# Side-chain replacements in a nanobody against methionine aminopeptidase

The target was methionine aminopeptidase from Saccharolobus solfataricus.

Target sequence: MTEDELNKLLLAGKIAAKARDEVSLDVKASAKVLDICEEVESIIIENKAFPSFPCNISINSEAAHYSPTINDEKRIPEGAVVKLDLGAHIDGFISDTAITISLDSRYQRLLDASKTALEAAITNFKAGLSIGEIGRVIEKVIRAQGYKPIRNLGGHLIRRYELHAGVFIPNVYERGLGVIQSDSVYAIEPFATDGGGEVVEGKSITIYSLKNPNIKGLSSRENELIDFIYTRFNYLPFSERWLKEFSTNVDELRNNIKNLVKKGALRGYPILIEIKKGVVSQFEHTVIVKGDSIIVSTKSL

Starting nanobody and first template, numbered sequentially along the chain: QVQLVESGGGVVQPGRSLRLSCAASGFTFSYYDMGWYRQAPGKQRELVASISSSGGSTNYADSVKGRFTISRDNSKNTMYLQMNSLKPEDTAVYYCAAGRYYEWGLTYDYWGQGTQVTVSS

Predicted structure:
């Protein structure tokens, strides 16, 4: 990891933390989810970075992978538990962070469970430690509060233009996942729930990424869309909201995306929902492992 | 060492049934979502069915919906695919896969070697 790369990671983290902390104050009952996520994304762009993925805003039993659609009218319900998940990049050097905001004080202990688990995981995070031991720390903290960790969702290794680079950071104890590497970047994201401790796919797909740009048998318009996506986002996730410049006909755009997913050119990321519809809390930081040191790039300023 | 071992494949006439098994070892089976994939000659590998880590949620490809049933027994570290009303189009090598959700989607970390299913007169 060069000093230039480290500086880009740190700046991307600072920008993401700024967006997270400023916009979280606007998470209120009746607020439009579209307005919240557009503000997150605007702050990132105004600070000379790009969103590393579409702003996620997940409510109650929704754990992850909802981003507002074009002209989205969804509003935050009274008493909602809201996960705001966002990230920034500079030249593909990525930050990834999330906060949970509860509009119902009865869920504060659930929030504390995932937040304290994140703090404990970071405190124990070091090069050479078994990755499964991080899962043990997270699991112990969450279960001690009377909640369940989500066992089939977790954090990940980050590389340049790679949000998931083949290493899983679990929320439960697990052997055989290897050790934490120096000169590496990880997202640590404990998920706690009062439900069954498992996510399943819902029906809604609002986040996509390029999978295979060389699929044959595509229409001219479909190939143009692929080229637009590659030029703007590389292999990073994107939202249909970022494609308005390509097409003002929303129905045509959605049909093109749907066909490209079906044909294998794009990957879709369905919304993830707690299996028993339990309420989910998530807190997330990006951590840089450098020598014997840990740097939390998404730490509040 | 992680292993996924498929069994139960064979040659069968159209309209008949087969039951595939996938025996898992070397990892905590109950933490993983599981899937059955198939690959016919000259075609891309495709998802047939998937099942959540607890067994509480299942998904099926449209081509097999109503005919195939995925299940799992976490006490035996085994996943199953009951294949009824088999058609020649179901002829493929069937693969067992294990995965979980990173923030960016389901990633299948482990794969079996496959078992051949042939449906012919």
């Amino acid at each position: 990891m060069t000093e230039d790369e480290l500086n880009k990671l740190l700046l991307a983290g600072k920008i993401a933390a700024k967006a997270r902390d400023e916009v979280s104050l606007d998470v209120k009952a009746s607020a439009k989810v579209l307005d919240i996520c557009e503000e997150v994304e605007s702050i990132i762009i105004e600070n000379k970075a790009f969103p590393s993925f579409p702003c996620n805003i997940s409510i109650n039993s929704e754990a992850a992978h909802y981003s507002p659609t074009i002209n989205d009218e969804k509003r935050i319900p009274e008493g909602a538990v809201v996960k705001l998940d966002l990230g920034a990049h500079i030249d593909g050097f990525i930050s990834d962070t999330a906060i949970t905001i509860s509009l119902d004080s009865r869920y504060q202990r659930l929030l504390d469970a995932s937040k304290t688990a994140l703090e404990a995981a970071i405190t124990n995070f070091k090069a050479g430690l078994s990755i499964g031991e991080i899962g043990r720390v997270i699991e112990k903290v969450i279960r001690a509060q009377g909640y369940k960790p989500i066992r089939n969702l977790g954090g990940h290794l980050i590389r340049r233009y790679e949000l998931h680079a083949g290493v899983f950071i679990p929320n439960v104890y697990e052997r055989g996942l290897g050790v934490i590497q120096s000169d590496s970047v990880y997202a640590i994201e404990p998920f706690a729930t009062d439900g069954g401790g498992e996510v399943v796919e819902g029906k809604s797909i609002t986040i996509y990424s390029l999978k295979n740009p060389n699929i044959k048998g595509l229409s001219s318009r479909e190939n143009e869309l692929i080229d637009f996506i590659y030029t703007r986002f590389n292999y990073l996730p994107f939202s249909e909201r970022w494609l308005k410049e390509f097409s003002t006909n929303v129905d045509e755009l959605r049909n093109n995306i749907k066909n490209l997913v079906k044909k294998g050119a794009l990957r879709g990321y369905p919304i993830l929902i707690e299996i028993k519809k339990g309420v989910v809390s998530q807190f997330e930081h990006t951590v840089i492992v450098k020598g014997d040191s840990i740097i939390v790039s998404t730490k509040s300023l | 060492q992680v292993q996924l071992v498929e069994s139960g494949g064979g040659v069968v006439q159209p309209g008949r049934s087969l039951r595939l098994s996938c025996a898992a070892s070397g990892f905590t089976f109950s933490y993983y979502d599981m899937g059955w994939y198939r690959q016919a000659p000259g075609k891309q590998r495709e998802l047939v069915a998937s099942i959540s880590s607890s067994g509480g949620s299942t998904n099926y490809a449209d081509s097999v919906k109503g005919r195939f049933t995925i299940s799992r027994d976490n006490s035996k570290n085994t996943m199953y695919l009951q294949m009824n009303s088999l058609k020649p189009e179901d002829t493929a090598v069937y693969y067992c896969a294990a995965g979980r959700y990173y923030e960016w989607g389901l990633t299948y970390d482990y794969w079996g070697q496959g078992t051949q299913v042939t449906v012919s007169s």

Every structure and outcome described here was predicted by a model rather than measured in an experiment.

1. Replacing glycine 56 with aspartate in CDR2 and threonine 107 with serine in CDR3 was predicted to disfavor binding. Asp56 formed a salt bridge with target Lys276, where glycine had only grazed Ile275, but Ser107 lost the threonine's packing against target His164. The new charge pair apparently did not cover the costs of the combined change.

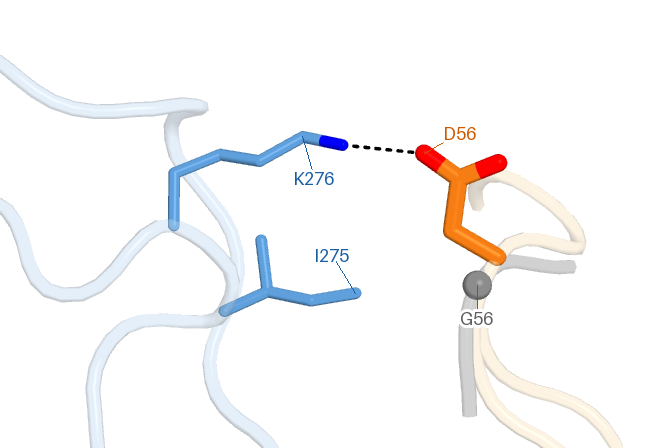
Glycine 56 to aspartate beside target Ile275 and Lys276, with the old residue in gray, the new in orange and the target's residues in blue. Only one of the repeated predictions is pictured each time, with dashes for its possible hydrogen bonds; only those that persist from model to model count as bonds in the text.

2. With glutamate 103 to histidine and threonine 107 to serine, both in CDR3, predicted affinity decreased slightly relative to the template. Glu103 had sat close to like charges on target Asp85, Asp96, Glu189 and Glu284. Histidine removed that negative charge and hydrogen-bonded to Asp85 and Glu189, while Ser107 scarcely reached target His164. Weaker packing may have offset any electrostatic relief.

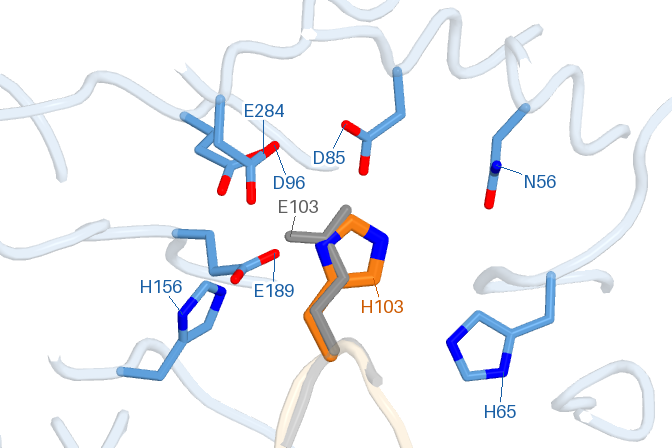
Glutamate 103 to histidine among target Asp85, Asp96, His156, Glu189 and Glu284.

3. Predicted binding after tyrosine 31 to tryptophan in CDR1 was reduced. The larger ring kept the contacts with target Arg151, Val172 and Glu174 and added Tyr173. However, binder Ser30 and Ser53 lost their hydrogen bonds to Arg151, and CDR3 contacts shifted, suggesting that the extra bulk disturbed the surrounding fit.

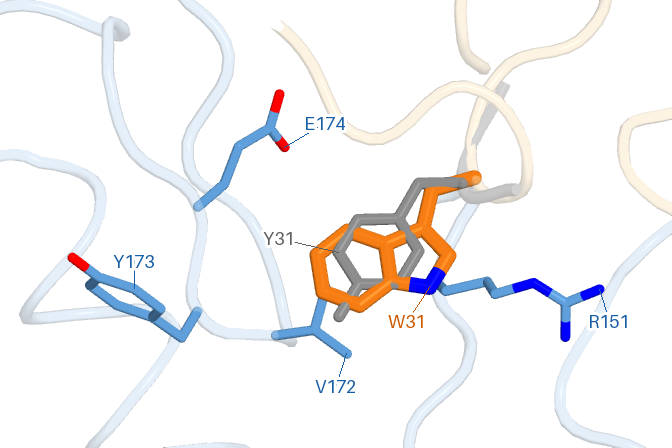
Tyrosine 31 to tryptophan beside target Arg151, Val172, Tyr173 and Glu174.

4. Serine 50 to valine in CDR2, together with threonine 107 to serine, disfavored binding in the model. Neither residue at position 50 engaged the target steadily, so valine brought no evident compensation as Ser107 loosened from target His164 and binder Tyr31 lost its packing against target Glu174.

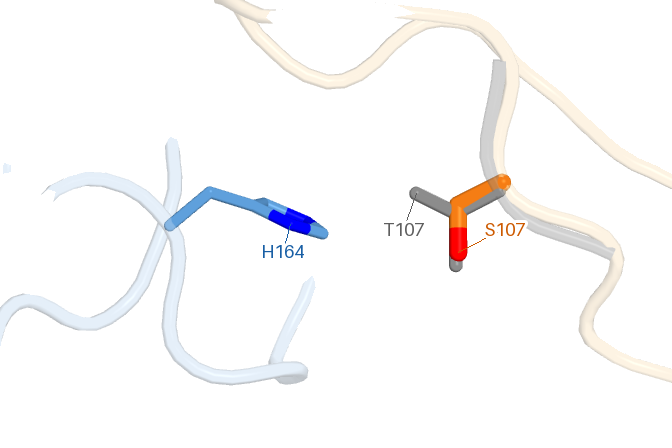
Threonine 107 to serine beside target His164.

5. For the candidate carrying serine 50 to arginine and threonine 107 to serine, computed affinity increased slightly. The long, positive arginine reached target Glu201 and formed a salt bridge, while Ser107 again only brushed target His164. This candidate differed from the previous one only at position 50, which showed a preference for arginine over valine. It became the template, with both replacements.

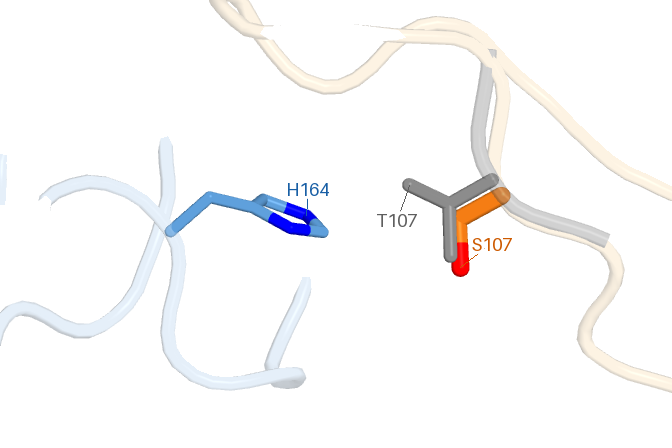
Threonine 107 to serine, shown with target His164.

6. Modelled binding after arginine 50 to serine and tryptophan 104 to tyrosine was reduced. In CDR3, Tyr104 kept the tryptophan's contacts in a largely hydrophobic pocket of target Phe53, His65, Leu163, Ile207, Pro237 and Tyr269, adding packing against His164 and a hydrogen bond to Asn56. Ser50 gave up the salt bridge to target Glu201, so the decline could not be assigned to tyrosine.

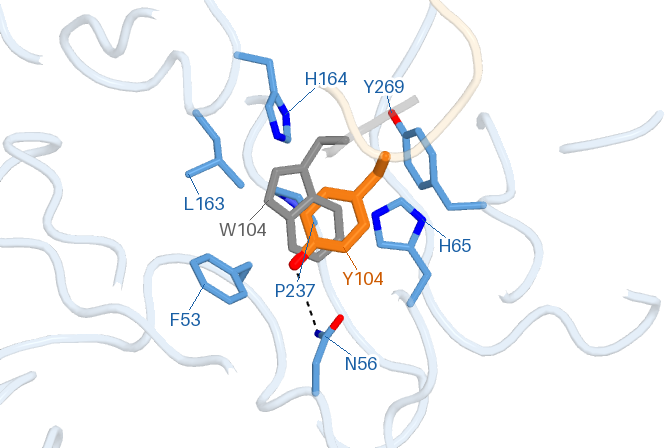
Tryptophan 104 to tyrosine among target Phe53, Asn56, His65, Leu163, Pro237 and Tyr269.

7. Arginine 50 to serine with asparagine 59 to tyrosine, both in CDR2, was predicted to disfavor binding. Position 59 made no lasting target contact before or after. The lost salt bridge to target Glu201 was a likely cause, although binder Ser53 also lost its backbone hydrogen bond to target Glu198.

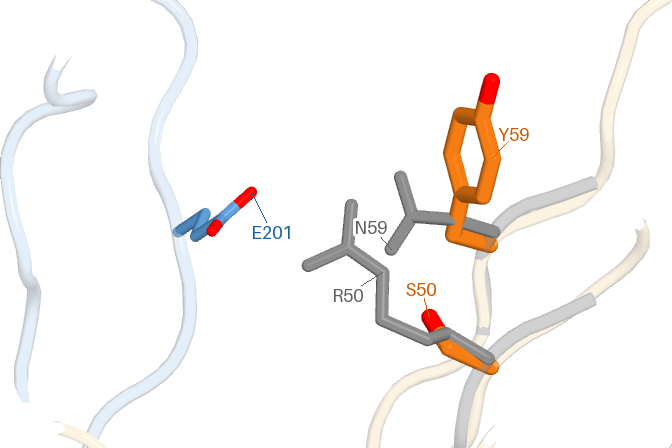
Arginine 50 to serine and asparagine 59 to tyrosine, shown with target Glu201.

8. With arginine 50 to serine and glutamate 103 to methionine, expected affinity fell below the template's. The uncharged methionine packed against target Ala64, His65 and Asp85 and kept the backbone hydrogen bond to His65. Any benefit from ending the charge repulsion seemed too small to make up for the missing Arg50 salt bridge.

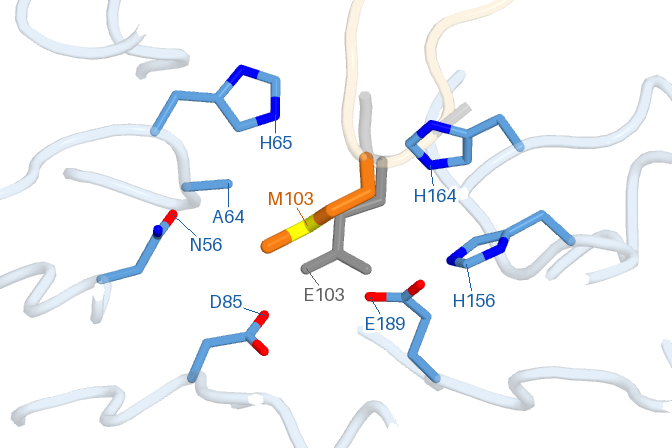
Glutamate 103 to methionine among target Ala64, His65, Asp85, His156 and Glu189.

9. Computed binding after arginine 50 to serine and serine 107 to glutamine was reduced. The longer glutamine restored packing against target His164, but the bridge to target Glu201 was again absent. Every candidate that returned position 50 to serine had fared worse, which argued for keeping arginine.

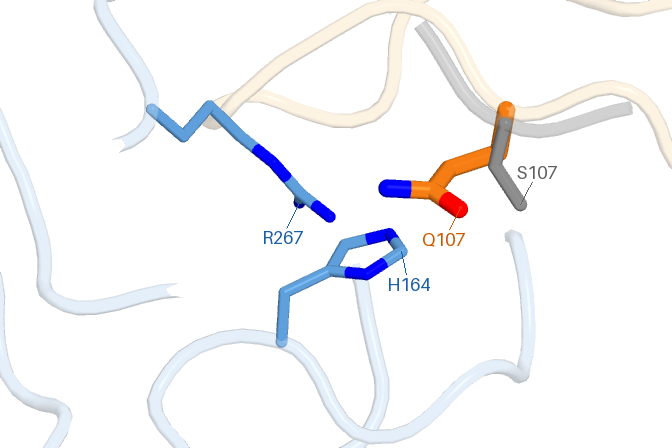
Serine 107 to glutamine beside target His164 and Arg267.

10. Tyrosine 102 to glutamate, glutamate 103 to glycine and tryptophan 104 to phenylalanine, all in CDR3, together favored predicted binding. Glu102 packed less widely than tyrosine but stayed against target Phe168 and gained a backbone hydrogen bond to His164. Gly103 took a negative charge out of the target's acidic cluster and bonded backbone to backbone with target Gly154. Phe104 retained the pocket contacts and added target Asn56, His164 and a backbone hydrogen bond to His65. Less repulsion and a closer backbone fit plausibly helped, though no single replacement could be credited. All three entered the template.

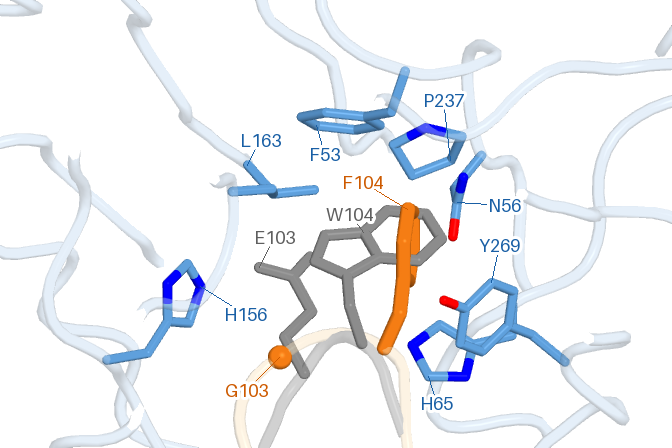
Tryptophan 104 to phenylalanine and glutamate 103 to glycine among target Phe53, His65, His156, Leu163 and Tyr269.

11. For glycine 103 to lysine with serine 107 to tyrosine, modelled affinity decreased. Lysine formed salt bridges with target Asp85, Asp96, Glu189 and Glu284, and Tyr107 lay against target His164. Yet backbone hydrogen bonds disappeared from binder position 103 to target His65 and Gly154, from Glu102 to target His164, and from Leu106 to target Arg267. The seating of the loop may have mattered more than complementary charge.

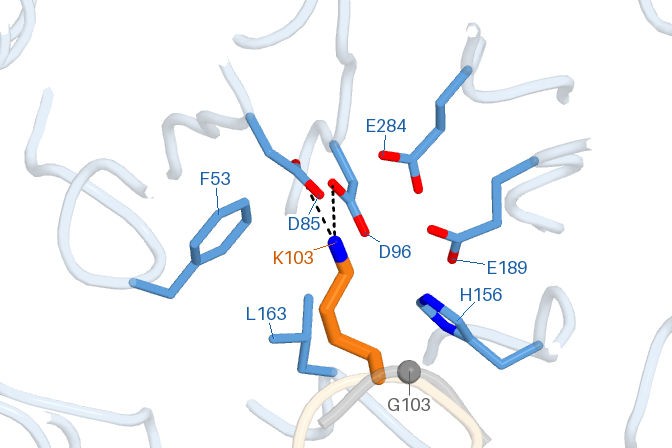
Glycine 103 to lysine among target Asp85, Asp96, Glu189 and Glu284.

12. Predicted binding after tyrosine 31 to serine, arginine 50 to asparagine and glutamate 102 to glutamine was greatly reduced. Ser31 still touched target Arg151 but lost the ring's packing against Val172 and Glu174 and its hydrogen bond to the Tyr173 backbone. Asn50 made no bridge to target Glu201, and binder Tyr32 and Ser53 also lost contacts. Because Gln102 preserved the glutamate's interactions, the damage probably arose in CDR1 and CDR2.

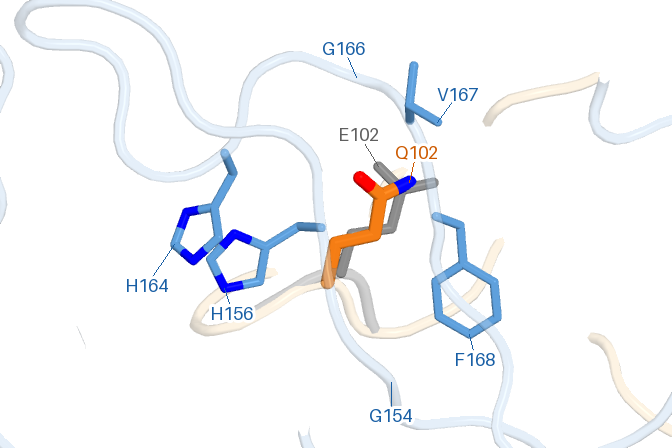
Glutamate 102 to glutamine beside target His164, Gly166, Val167 and Phe168.

13. Phenylalanine 104 to methionine slightly favored binding in the model. Methionine kept contact with target His65, His164, Ile207, Pro237 and Tyr269, gave up Phe53, Asn56 and Leu163, and gained a backbone hydrogen bond to His164. A flexible hydrophobic side chain may have let the backbone settle more comfortably. This candidate became the template.

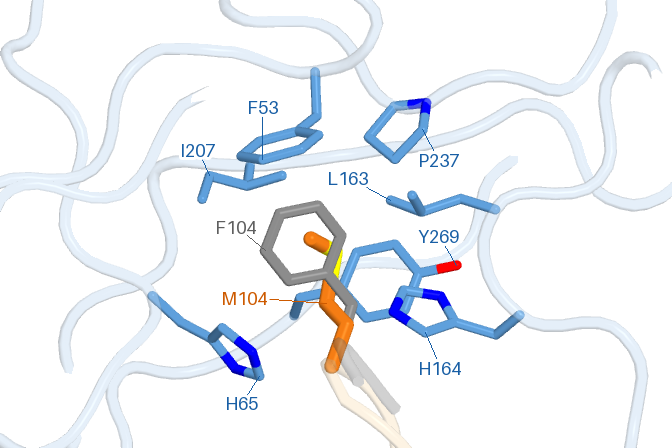
Phenylalanine 104 to methionine among target Phe53, His65, His164, Ile207, Pro237 and Tyr269.

14. With serine 30 to glutamine in CDR1 and methionine 104 to valine, computed affinity decreased. Position 30 kept its backbone hydrogen bond to target Arg151. The short, branched valine no longer reached target Ile207 or Pro237, while binder Gly103 lost its bond to target Gly154 and binder Tyr31 lost some contacts. An underfilled pocket was a reasonable explanation, although neither replacement was tested alone.

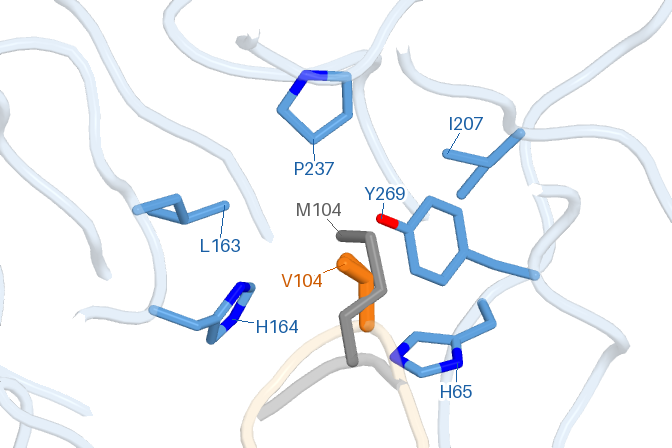
Methionine 104 to valine among target His65, His164, Ile207, Pro237 and Tyr269.

15. Expected binding after glutamate 102 to histidine and glycine 105 to aspartate, both in CDR3, was essentially unchanged. Histidine gave up the hydrogen bonds that glutamate made in this template to the backbone of target Gly166 and Val167, and packed against Phe168. Asp105 gained a salt bridge with target Arg267, but binder Gly103 and Leu106 lost backbone bonds to target His65 and Arg267, respectively. Gains and losses appeared to cancel, and the template was retained.

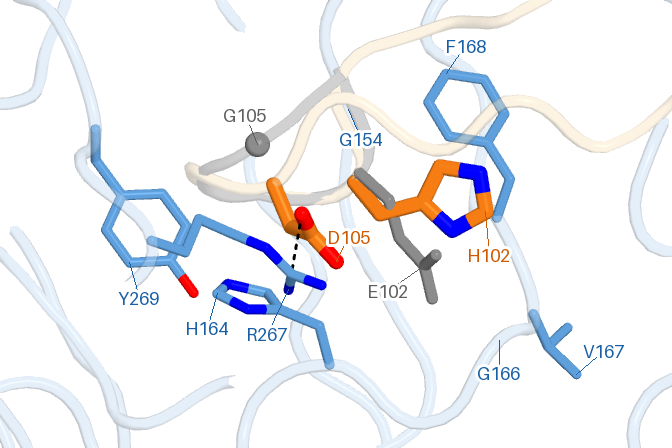
Glutamate 102 to histidine and glycine 105 to aspartate beside target His164, Phe168, Arg267 and Tyr269.

16. Serine 53 to glycine in CDR2 had a roughly neutral influence on predicted binding. The serine's hydrogen bonds to target Arg151 and Glu198 vanished, along with some CDR1 contacts. Binder Ser52 picked up a bond to Glu198, perhaps in compensation. The template stayed as it was.

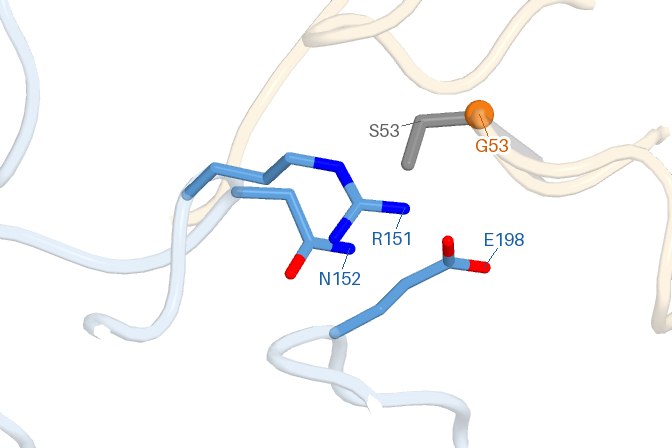
Serine 53 to glycine beside target Arg151, Asn152 and Glu198.

17. With glycine 105 to aspartate alone, modelled affinity about matched the template's. Where glycine had made only glancing contact, aspartate paired with target Arg267, hydrogen-bonded to Tyr269 and packed against His164. Binder Glu102 lost its backbone bond to His164 and binder Tyr31 lost contacts, possibly offsetting those gains. The replacement was not kept.

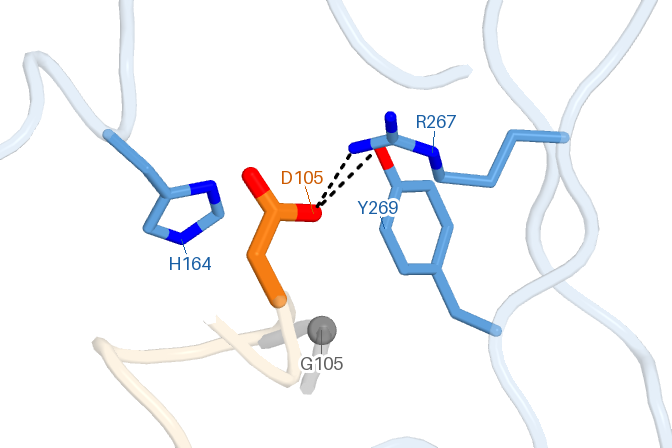
Glycine 105 to aspartate beside target His164, Arg267 and Tyr269.

18. Predicted binding after serine 53 to glycine and glutamate 102 to histidine was improved. Gly53 lacked the serine's side-chain bonds but kept a backbone hydrogen bond to target Glu198. His102 kept the backbone bond to target His164 and exchanged the glutamate's other contacts for packing against Phe168, a suitable partner for its ring. Each replacement had appeared in a neutral candidate, and the contacts did not explain their joint benefit. Both were kept.

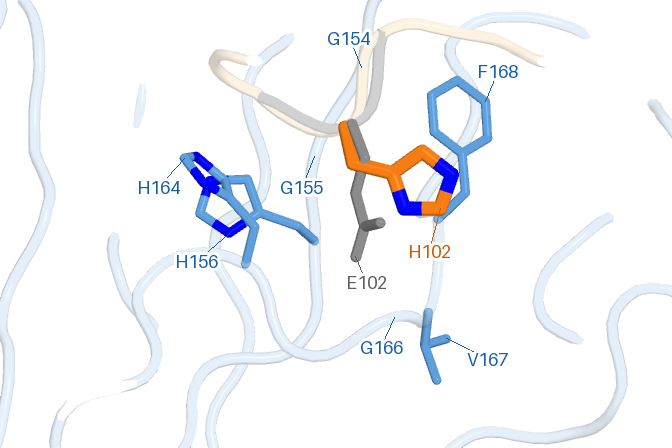
Glutamate 102 to histidine beside target His156, His164, Gly166, Val167 and Phe168.

Candidate 18 was the best overall, with a confidently modelled interface and far better predicted binding than the starting nanobody. It carried Arg50, Gly53, His102, Gly103, Met104 and Ser107.

Final sequence: QVQLVESGGGVVQPGRSLRLSCAASGFTFSYYDMGWYRQAPGKQRELVARISGSGGSTNYADSVKGRFTISRDNSKNTMYLQMNSLKPEDTAVYYCAAGRYHGMGLSYDYWGQGTQVTVSS

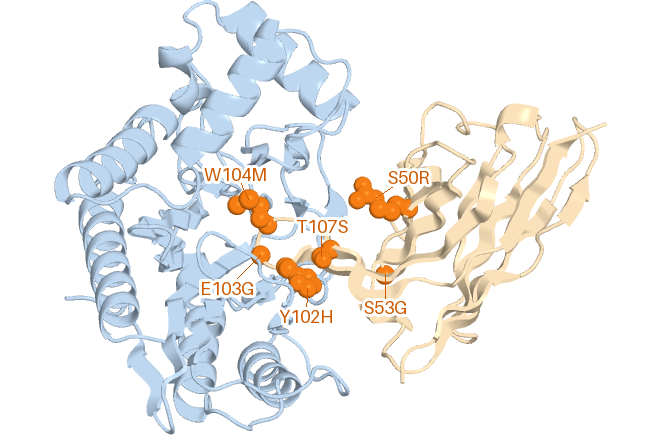
The final complex, with the target in pale blue, the binder in pale orange and the side chains that differ from the start as orange spheres.

The predictions favored a CDR3 that lay close enough to make backbone hydrogen bonds with target His65, Gly154, His164 and Arg267. In the best design, this meant histidine at 102 against target Phe168, glycine at 103 beside the acidic cluster, and a long, flexible hydrophobic side chain at 104. Binder Arg100 paired with target Glu174, and Tyr101 packed broadly while bonding to target Asn152, Gly154 and Glu201. Neither was varied, so their importance was inferred from contacts alone, as was that of binder Tyr32, Asp33, Ser54 and Ser57.

Outside CDR3, the predictions favored arginine at 50, opposite target Glu201, and tyrosine at 31, against target Arg151 and Val172. They disfavored tryptophan at 31, as well as candidates that removed Arg50, shrank position 31 to serine, or placed lysine at 103 or valine at 104. New salt bridges from positions 56, 103 and 105 brought no net predicted gain in the candidates that carried them, and at 103 and 105 they came with the loss of backbone hydrogen bonds.